# Mutating a nanobody against Giardia Mob1-like protein

The target was the Mob1-like protein from Giardia: MPAAKTRTIKVTKTDKGGLQELTVEELKDLFQDFIPGDIMDSVTLPPGEDLNEWLAVNVYEFFESIQLIYSTCEKVCNEKAITCVEMNAGENCKYLWQDGRVYKKPTPVTAPMYITLLFQWVQGQLEDEAIFPTSPTTPLPKEFPKIVRNIFRRLFRVYAHIFMCHYGTLVEKNIAQTFNTCLKHFLLFVREFQLIEANELEPLRIILDKI

The starting binder was this nanobody, numbered sequentially rather than by an antibody scheme: EVQLVESGGGLVQPGGSLRLSCAASGFTFSSYFMYWVRQAPGKGLEWVATIDIYSNLMYYVDSVKGRFTISRDNAKKSLYLQMNSLRAEDTAVYYCARRAPSRRGREVIGGRFFYRGQGTLVTVSS

The two are predicted to dock like this:
């Protein structure tokens, strides 16, 4: 079925300083326009490849992708936007930051601060020689699968925040199809390798049957 | 075995254009992001451009934005770099690259491992 032309979406602002651009049902209906192709060809473990090495490659690539996507939303994801005064994936899902360093207890922070800290944390994991060795003869650590799951769980929160809170911006910038495809790829990868538990995927439950 | 073979380099005047090609074999091309990196004479490797698996996201180092275009053809297992408005500072050996796990790749940029080919030389000189 050919993709329908992207229609213009009228967004109604919440008068009390809320920027709820789209309802949950509208978001569900909009998550359907993808770049053509069978994404599973890019998800399944390639023949002859080691699972942990496949996961390692994909951590880098998903991290690069989500940083680029979020950059398109940086101007609207700020402390003045009511949907961004706390990190969230919609009004029923708030996220608290904890990193065992400066933030030893779960701490509410703004969405842009949360995402900044999250990207710094992921970068730190990728630069840690004990996790991602630079020597070609050094094996990946025994705990590598657990570390990868923690990275994917956190990256999911960025996708979920953008989907629930910034989809209208993606439409205005004519990149909604691009984001839908990236999100579908991420979710199929997570499903294939069981990287995120079902209860943590709850904020995006409405689209899980569409992938 | 992963093989990447670059072609299309040459001598060109400033303001000119070149199109680089890369033929890939020995891996599932459509499963991986692809990269162009370059090495100017006497310098280290510099990332130039990235393309995702479906030509959905393409991004570039600031110095080439608006002048270079990365593209791929998954059916032909081929990667391309269209280079327009070339400048003397674009003179380099250009490499097609795919990310690799630490145990099976060669170091390319910042301690991260990539498979790459032998490269193709681009010289921009008046």
């Amino acid at each position: 079925m050919p993709a329908a032309k992207t229609r213009t979406i009228k967004v109604t602002k919440t008068d009390k300083g809320g920027l709820q651009e789209l309802t949950v049902e509208e978001l569900k209906d909009l998550f359907q326009d993808f770049i053509p192709g069978d994404i599973m060809d890019s998800v399944t473990l390639p023949p002859g490849e080691d699972l942990n090495e496949w996961l390692a490659v994909n951590v880098y690539e998903f991290f690069e992708s989500i940083q680029l996507i979020y950059s398109t939303c940086e101007k609207v994801c700020n402390e003045k936007a009511i949907t961004c005064v706390e990190m969230n994936a919609g009004e029923n899902c708030k996220y608290l930051w904890q990193d065992g360093r400066v933030y030893k207890k779960p701490t509410p922070v703004t969405a842009p601060m949360y995402i900044t800290l999250l990207f710094q944390w992921v970068q730190g994991q990728l630069e840690d020689e004990a996790i991602f060795p630079t020597s070609p003869t050094t094996p990946l650590p025994k705990e590598f699968p657990k570390i990868v799951r923690n990275i994917f769980r956190r990256l999911f929160r960025v996708y979920a925040h953008i989907f629930m809170c910034h989809y209208g911006t993606l439409v205005e910038k004519n990149i909604a199809q691009t984001f839908n495809t990236c999100l579908k790829h991420f979710l199929l990868f997570v499903r294939e390798f069981q990287l995120i538990e079902a209860n943590e995927l709850e904020p995006l439950r409405i689209i899980l049957d569409k992938i | 075995e992963v093989q990447l073979v670059e072609s299309g380099g040459g001598l060109v005047q400033p303001g000119g254009s070149l199109r680089l090609s890369c033929a890939a074999s020995g891996f599932t091309f459509s499963s991986y992001f692809m990269y162009w990196v370059r090495q100017a004479p006497g310098k280290g490797l510099e990332w130039v451009a990235t393309i995702d698996i479906y030509s959905n996201l393409m991004y570039y180092v600031d110095s080439v934005k608006g002048r270079f275009t990365i593209s791929r053809d998954n059916a032909k297992k081929s990667l391309y770099l269209q280079m327009n408005s070339l400048r003397a500072e674009d003179t380099a050996v250009y490499y097609c690259a795919r990310r690799a796990p630490s145990r099976r790749g060669r170091e390319v940029i910042g301690g991260r491992f990539f498979y790459r080919g032998q490269g193709t030389l681009v010289t921009v000189s008046s």

All structures and effects on binding were computed predictions, and none was measured.

Trial 1. Y54A+N56D, in the binder's CDR2, gave a large predicted loss against the starting design, which served as the first parent. Y54 had rested on target I39 and hydrogen-bonded to its backbone and to target S42, while N56 had nestled among target I35, T178 and T181, bonding to T178. The variant could not be placed reliably, so its contacts were unknown. Removing a ring while adding a negative charge nearby may have undermined this patch.

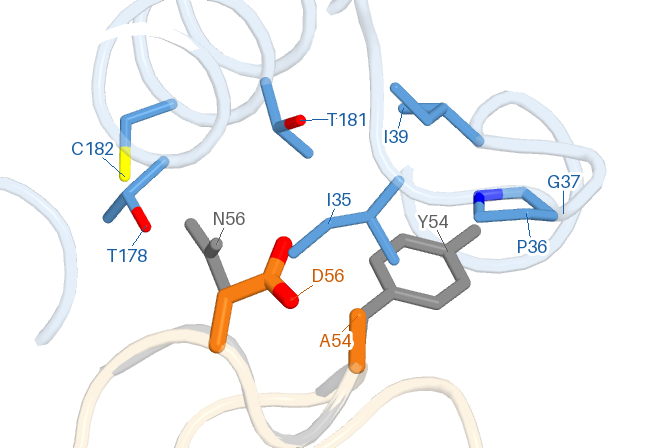
Y54A+N56D is laid onto the parent's pose near target I35, I39 and T178, with old side chains gray, new ones orange and target residues blue. Each close-up shows one of several predicted models, with close polar atoms joined by dashes; the discussion ignores those that don't recur across predictions.

Trial 2. Y54R+N56V underperformed the parent in silico. R54 still touched target I39 and reached G37 and the backbone of P36, but lacked the tyrosine's hydrogen bonds. V56 stayed against target I35 and T178, although its nonpolar side chain could not bond to the threonine. Either mutation could have been responsible.

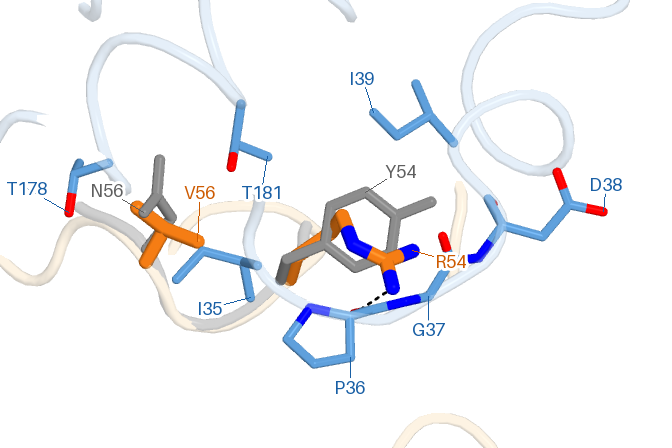
Y54R+N56V is shown with target I35, P36, G37, I39 and T178.

Trial 3. With F33N, in CDR1, predicted binding was weaker. The phenylalanine had lain against target E61. Asparagine kept that contact and added a hydrogen bond, and binder Y35 also bonded to E61. These apparently helpful contacts did not explain the loss.

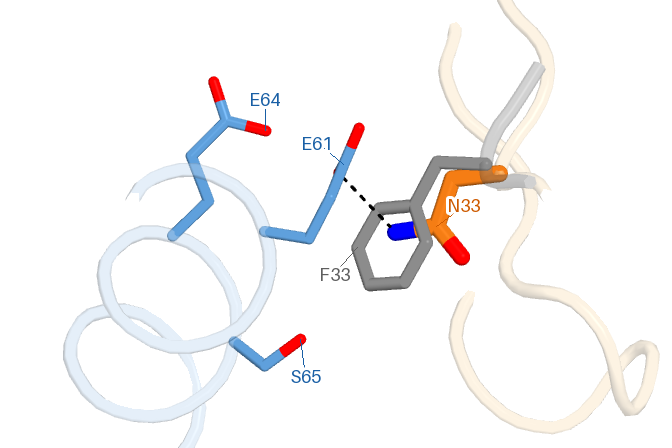
F33N is shown beside target E61, E64 and S65.

Trial 4. Y54A alone was disfavored by the calculation. Alanine touched target I35 in place of I39 and S42, and the binder shifted. Its CDR1 lost contacts with target S42, W54 and V57, while its R103 gained others around target S135, T138 and L140. The tyrosine seemed to steady this parent's pose. The loss was milder than in trial 1, suggesting that N56D had done additional harm there.

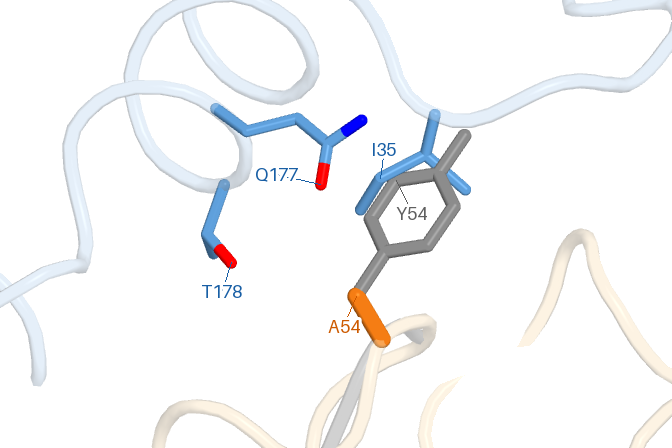
Y54A is shown near target I35, Q177 and T178, with the parent laid onto the new pose.

Trial 5. L57I+R112H, in CDR2 and CDR3, produced a predicted loss. I57 retained the leucine's contacts with target S65, L68, T178 and C182 and added I69, while H112 lay against target Y60 as the arginine had. The contacts offered no clear cause, though altered branching or reduced positive charge may have mattered.

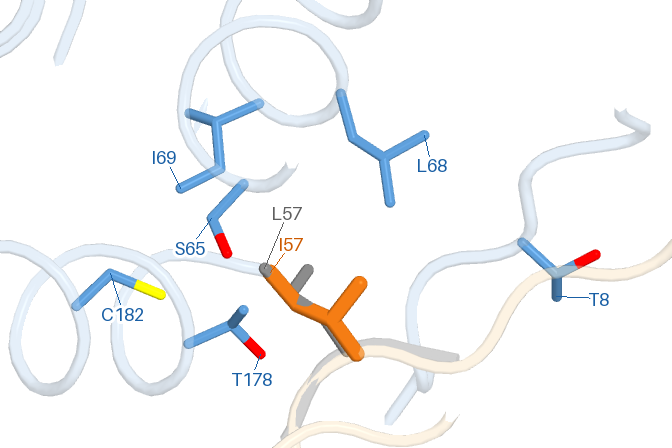
L57I is shown among target S65, L68, I69, T178 and C182.

Trial 6. The CDR3 pair R99K+S102M weakened predicted binding. K99 preserved the contact with target Y60 and the salt bridge to E64. M102 traded serine's hydrogen bond to the target P133 backbone for packing against E53, F132 and L140, and bonded to E53 through its own backbone. Binder S30, S31 and R103 all lost contacts, so the added packing may have come at a cost elsewhere.

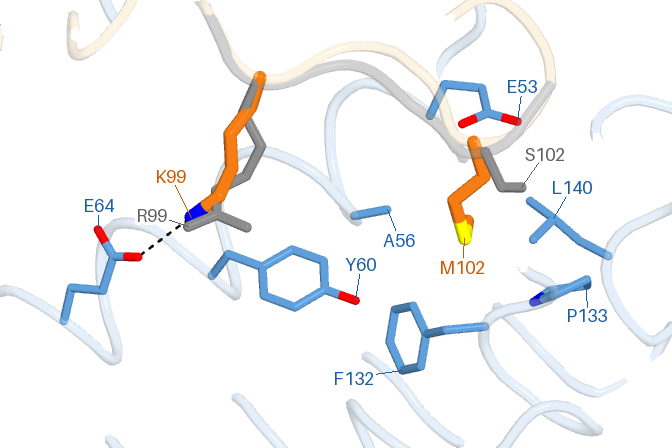
R99K+S102M is shown with target E53, Y60, E64, F132, P133 and L140.

Trial 7. R99H left predicted binding essentially unchanged, and the parent was retained. Histidine stayed against target Y60 but gave up the salt bridge to E64, while binder F113 picked up target P133. That salt bridge therefore appeared dispensable in this parent, or its loss was offset.

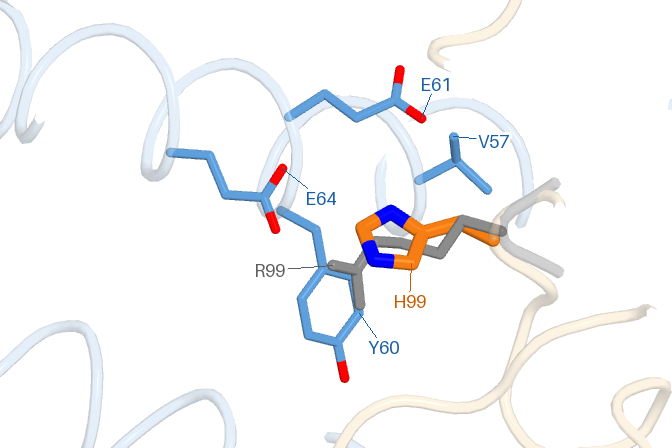
R99H is shown beside target V57, Y60, E61 and E64.

Trial 8. N56D+F113L underperformed in silico. D56 kept a hydrogen bond to target T178 but lost the bond to its backbone and the contact with T181. This fitted the chemistry, since a charged aspartate lacks asparagine's hydrogen-bond donor. In CDR3, L113 touched target T134 just as phenylalanine had. Binder S30 also lost its bond to target S42. Aspartate was the likelier cause, although it was not isolated.

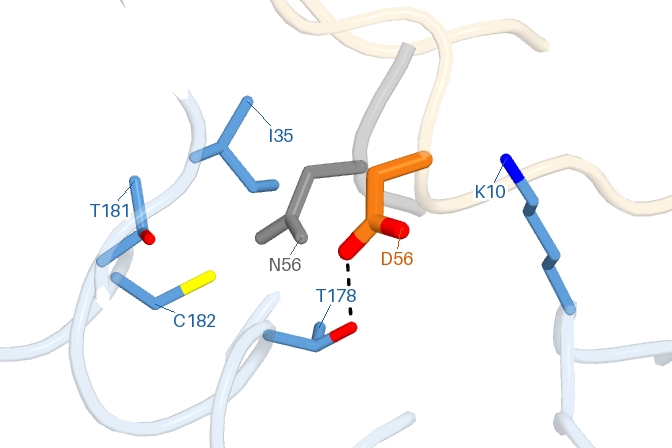
N56D is shown with target I35, T178, T181 and C182.

Trial 9. S30R+S31D, in CDR1, was disfavored by the calculation. The backbone of S30 had bonded to target S42, and S31 had bonded to the target D41 backbone and leaned on W54. Both replacements merely grazed this surface, and binder I53 lost target S42. Arginine may have been too bulky, or aspartate unwelcome beside the acidic D41.

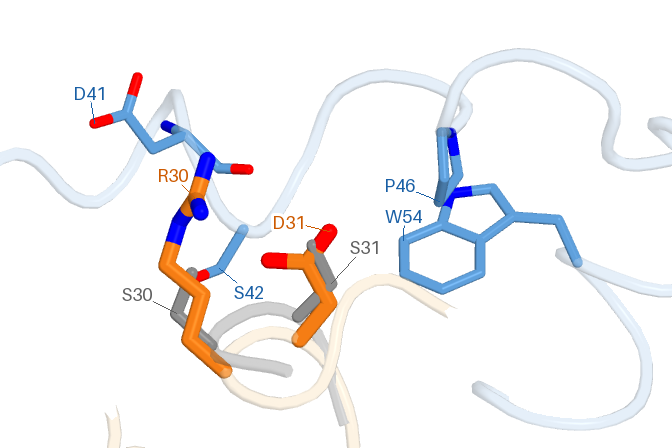
S30R+S31D is shown near target D41, S42, P46 and W54.

Trial 10. I53H+N56A, in CDR2, gave a predicted gain and became the parent. Isoleucine had touched only target S42, whereas histidine also reached H185 and hydrogen-bonded to E61. A56 kept contact with target T178 without asparagine's hydrogen bonds. A polar ring plausibly suited the polar surroundings of position 53 better than a hydrocarbon did, but the gain belonged to the pair.

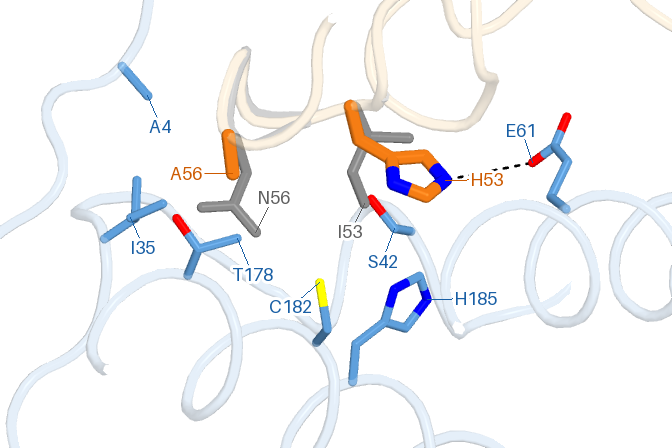
I53H+N56A is shown with target S42, E61, T178 and H185.

Trial 11. With S31G+Y54A, predicted binding was weaker than for the new parent. Glycine gave up the serine's hold on target D41 and W54. Y54, which in this parent lay against target I39, T181 and H185 and bonded to H185, gave way to an alanine touching target I35. The pose shifted, and binder Y32 and F33 lost packing along the target helix bearing W54, V57 and E61. Trimming both side chains may have removed too much support.

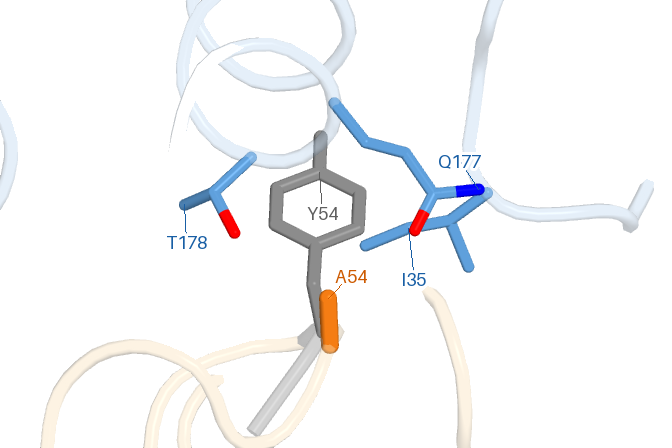
Y54A is shown beside target I35, Q177 and T178, with the parent superimposed on the new pose.

Trial 12. H53I+A56D caused a large predicted loss. The restored isoleucine only brushed target S42, losing histidine's links to E61 and H185, and binder Y54 also let go of H185. D56 touched target I35 and bonded to T178, evidently without compensating. The result was consistent with a useful histidine, an unfavorable aspartate, or both.

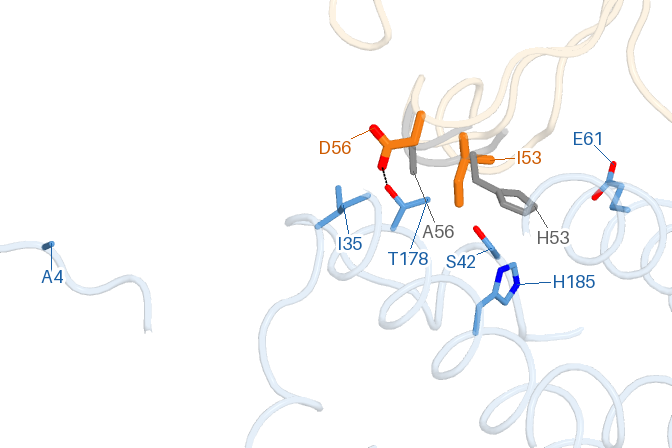
H53I+A56D is shown among target I35, S42, E61, T178 and H185.

Trial 13. F33N+S102R outperformed the parent in silico, and both mutations were carried forward. S102 had only skimmed the target loop around P133. Arginine formed a salt bridge with target E53, lay against P133 and L140, and bonded to the backbones of S135 and T138, a good use of its long stem and charged tip. N33 remained against target E61, binder Y35 switched its bond from target E64 to E61, and binder R112 gained a salt bridge to E64. Since F33N alone had been disfavored, S102R was the likelier contributor, though that earlier test had used a different parent.

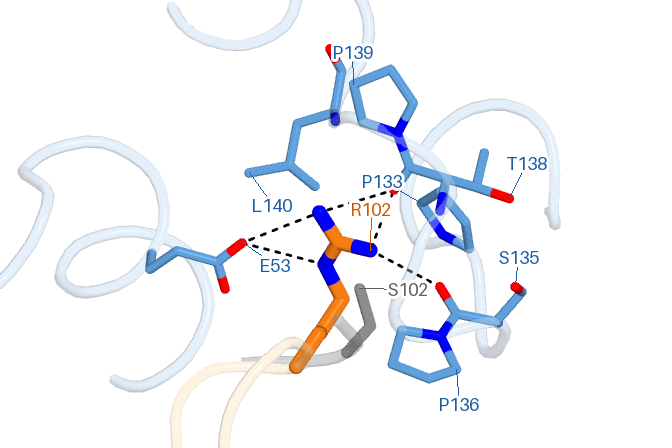
S102R is shown with target E53, P133, S135, T138 and L140.

Trial 14. R112I, in CDR3, led to a predicted loss. Isoleucine still touched target Y60 but could make neither arginine's hydrogen bond to it nor the salt bridge to E64. Nonpolar contact alone seemed a poor substitute beside this acidic helix.

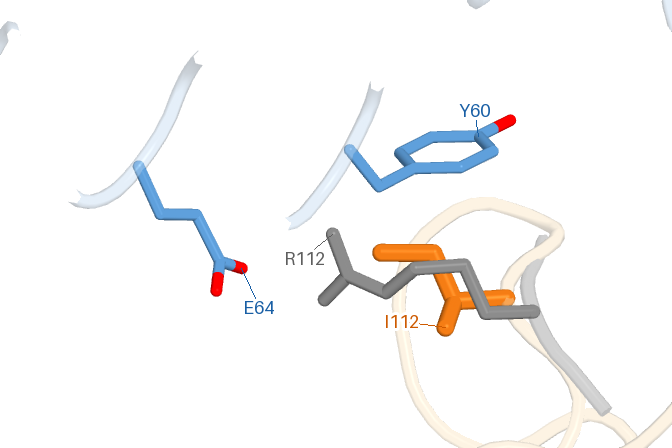
R112I is shown beside target Y60 and E64.

Trial 15. Y54A was favored by the calculation, and this variant became the parent. Tyrosine had rested on target T181 and H185 and bonded to H185, whereas alanine made only glancing contacts. This time the pose held, binder H53 gained target I39, and binder T28 gained target D41. Unlike the parents in trials 4 and 11, this one carried N33 and R102, which may have secured the binder enough for it to shed the ring and settle closer.

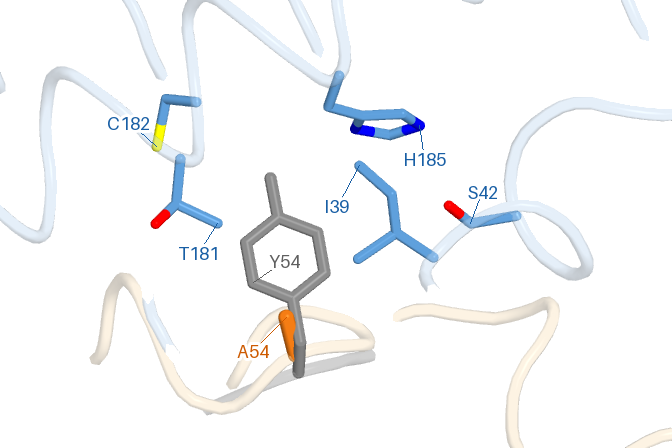
Y54A is shown with target I39, S42, T181 and H185.

Trial 16. S30G+S31T made predicted binding much weaker. Both serines had hydrogen-bonded to target D41. G30 had no persistent contact, T31 scarcely reached target S42, and the binder shifted, with its T28 also leaving D41. Threonine retained a hydroxyl, so its extra methyl, the missing side chain at position 30, or both may have disrupted the fit.

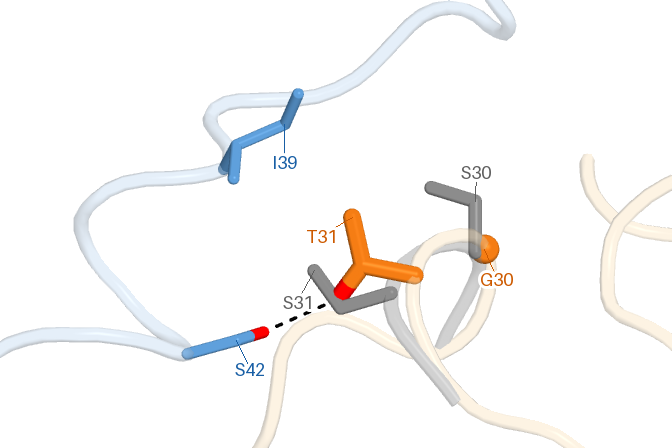
S30G+S31T is shown near target I39 and S42, with the parent laid onto the new pose.

Trial 17. R99Y+P101K, in CDR3, underperformed by a wide margin in silico. Y99 kept contact with target V57 and Y60 but lost the salt bridge, which in this parent went to E61. K101 paired with target E49 instead of resting on E53 as proline had. The pose shifted, and binder L57 lost target T178. Since R99H had been tolerated earlier, losing proline's rigidity was a plausible cause, though tyrosine's bulk could not be excluded.

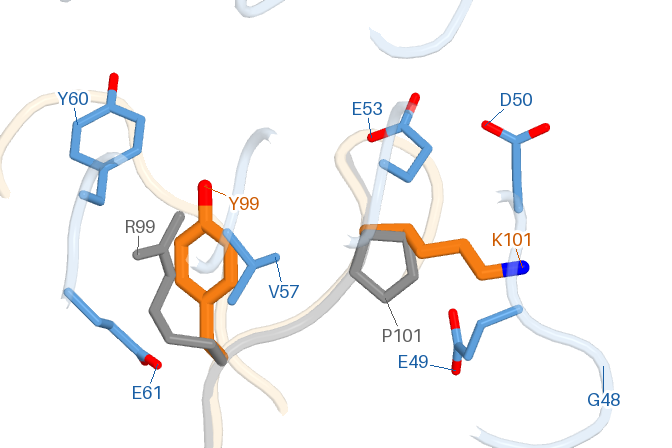
R99Y+P101K is shown with target E49, E53, V57, Y60 and E61.

The best design came from trial 15 and carried F33N+I53H+Y54A+N56A+S102R. Its interface was modelled with confidence, and its predicted binding was far stronger than that of the starting design.

Its sequence was: EVQLVESGGGLVQPGGSLRLSCAASGFTFSSYNMYWVRQAPGKGLEWVATIDHASALMYYVDSVKGRFTISRDNAKKSLYLQMNSLRAEDTAVYYCARRAPRRRGREVIGGRFFYRGQGTLVTVSS

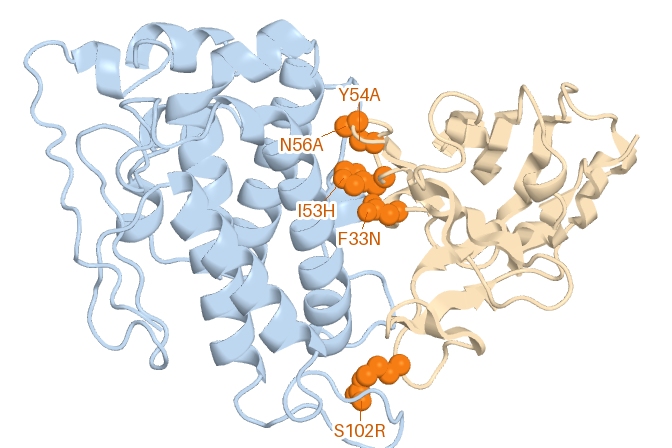
The final complex is shown with the target pale blue, the binder pale orange and the side chains that differ from the start as orange spheres.

Overall, the predictions favored a binder that met the target's acidic helix with positive and polar side chains. In CDR3, R102 linked target E53 to the loop from P133 to L140, and arginine was preferred to isoleucine at position 112, beside target Y60. Binder N33, Y35 and R99 surrounded target E61, although N33 was favored only alongside R102, and position 99 had accepted histidine in the starting design.

Elsewhere, the favored design kept small hydrogen-bonding serines at binder positions 30 and 31 against target D41, a polar ring at 53 by target S42 and H185, alanine at 56 by target T178, and leucine at 57 by target S65. Alanine at binder position 54 helped only once the other mutations were present. The calculation disfavored every variant that placed aspartate at 56 or replaced S31, as well as the one that replaced R99 and P101 together. These would be the changes to avoid, bearing in mind that all were tested as pairs of mutations.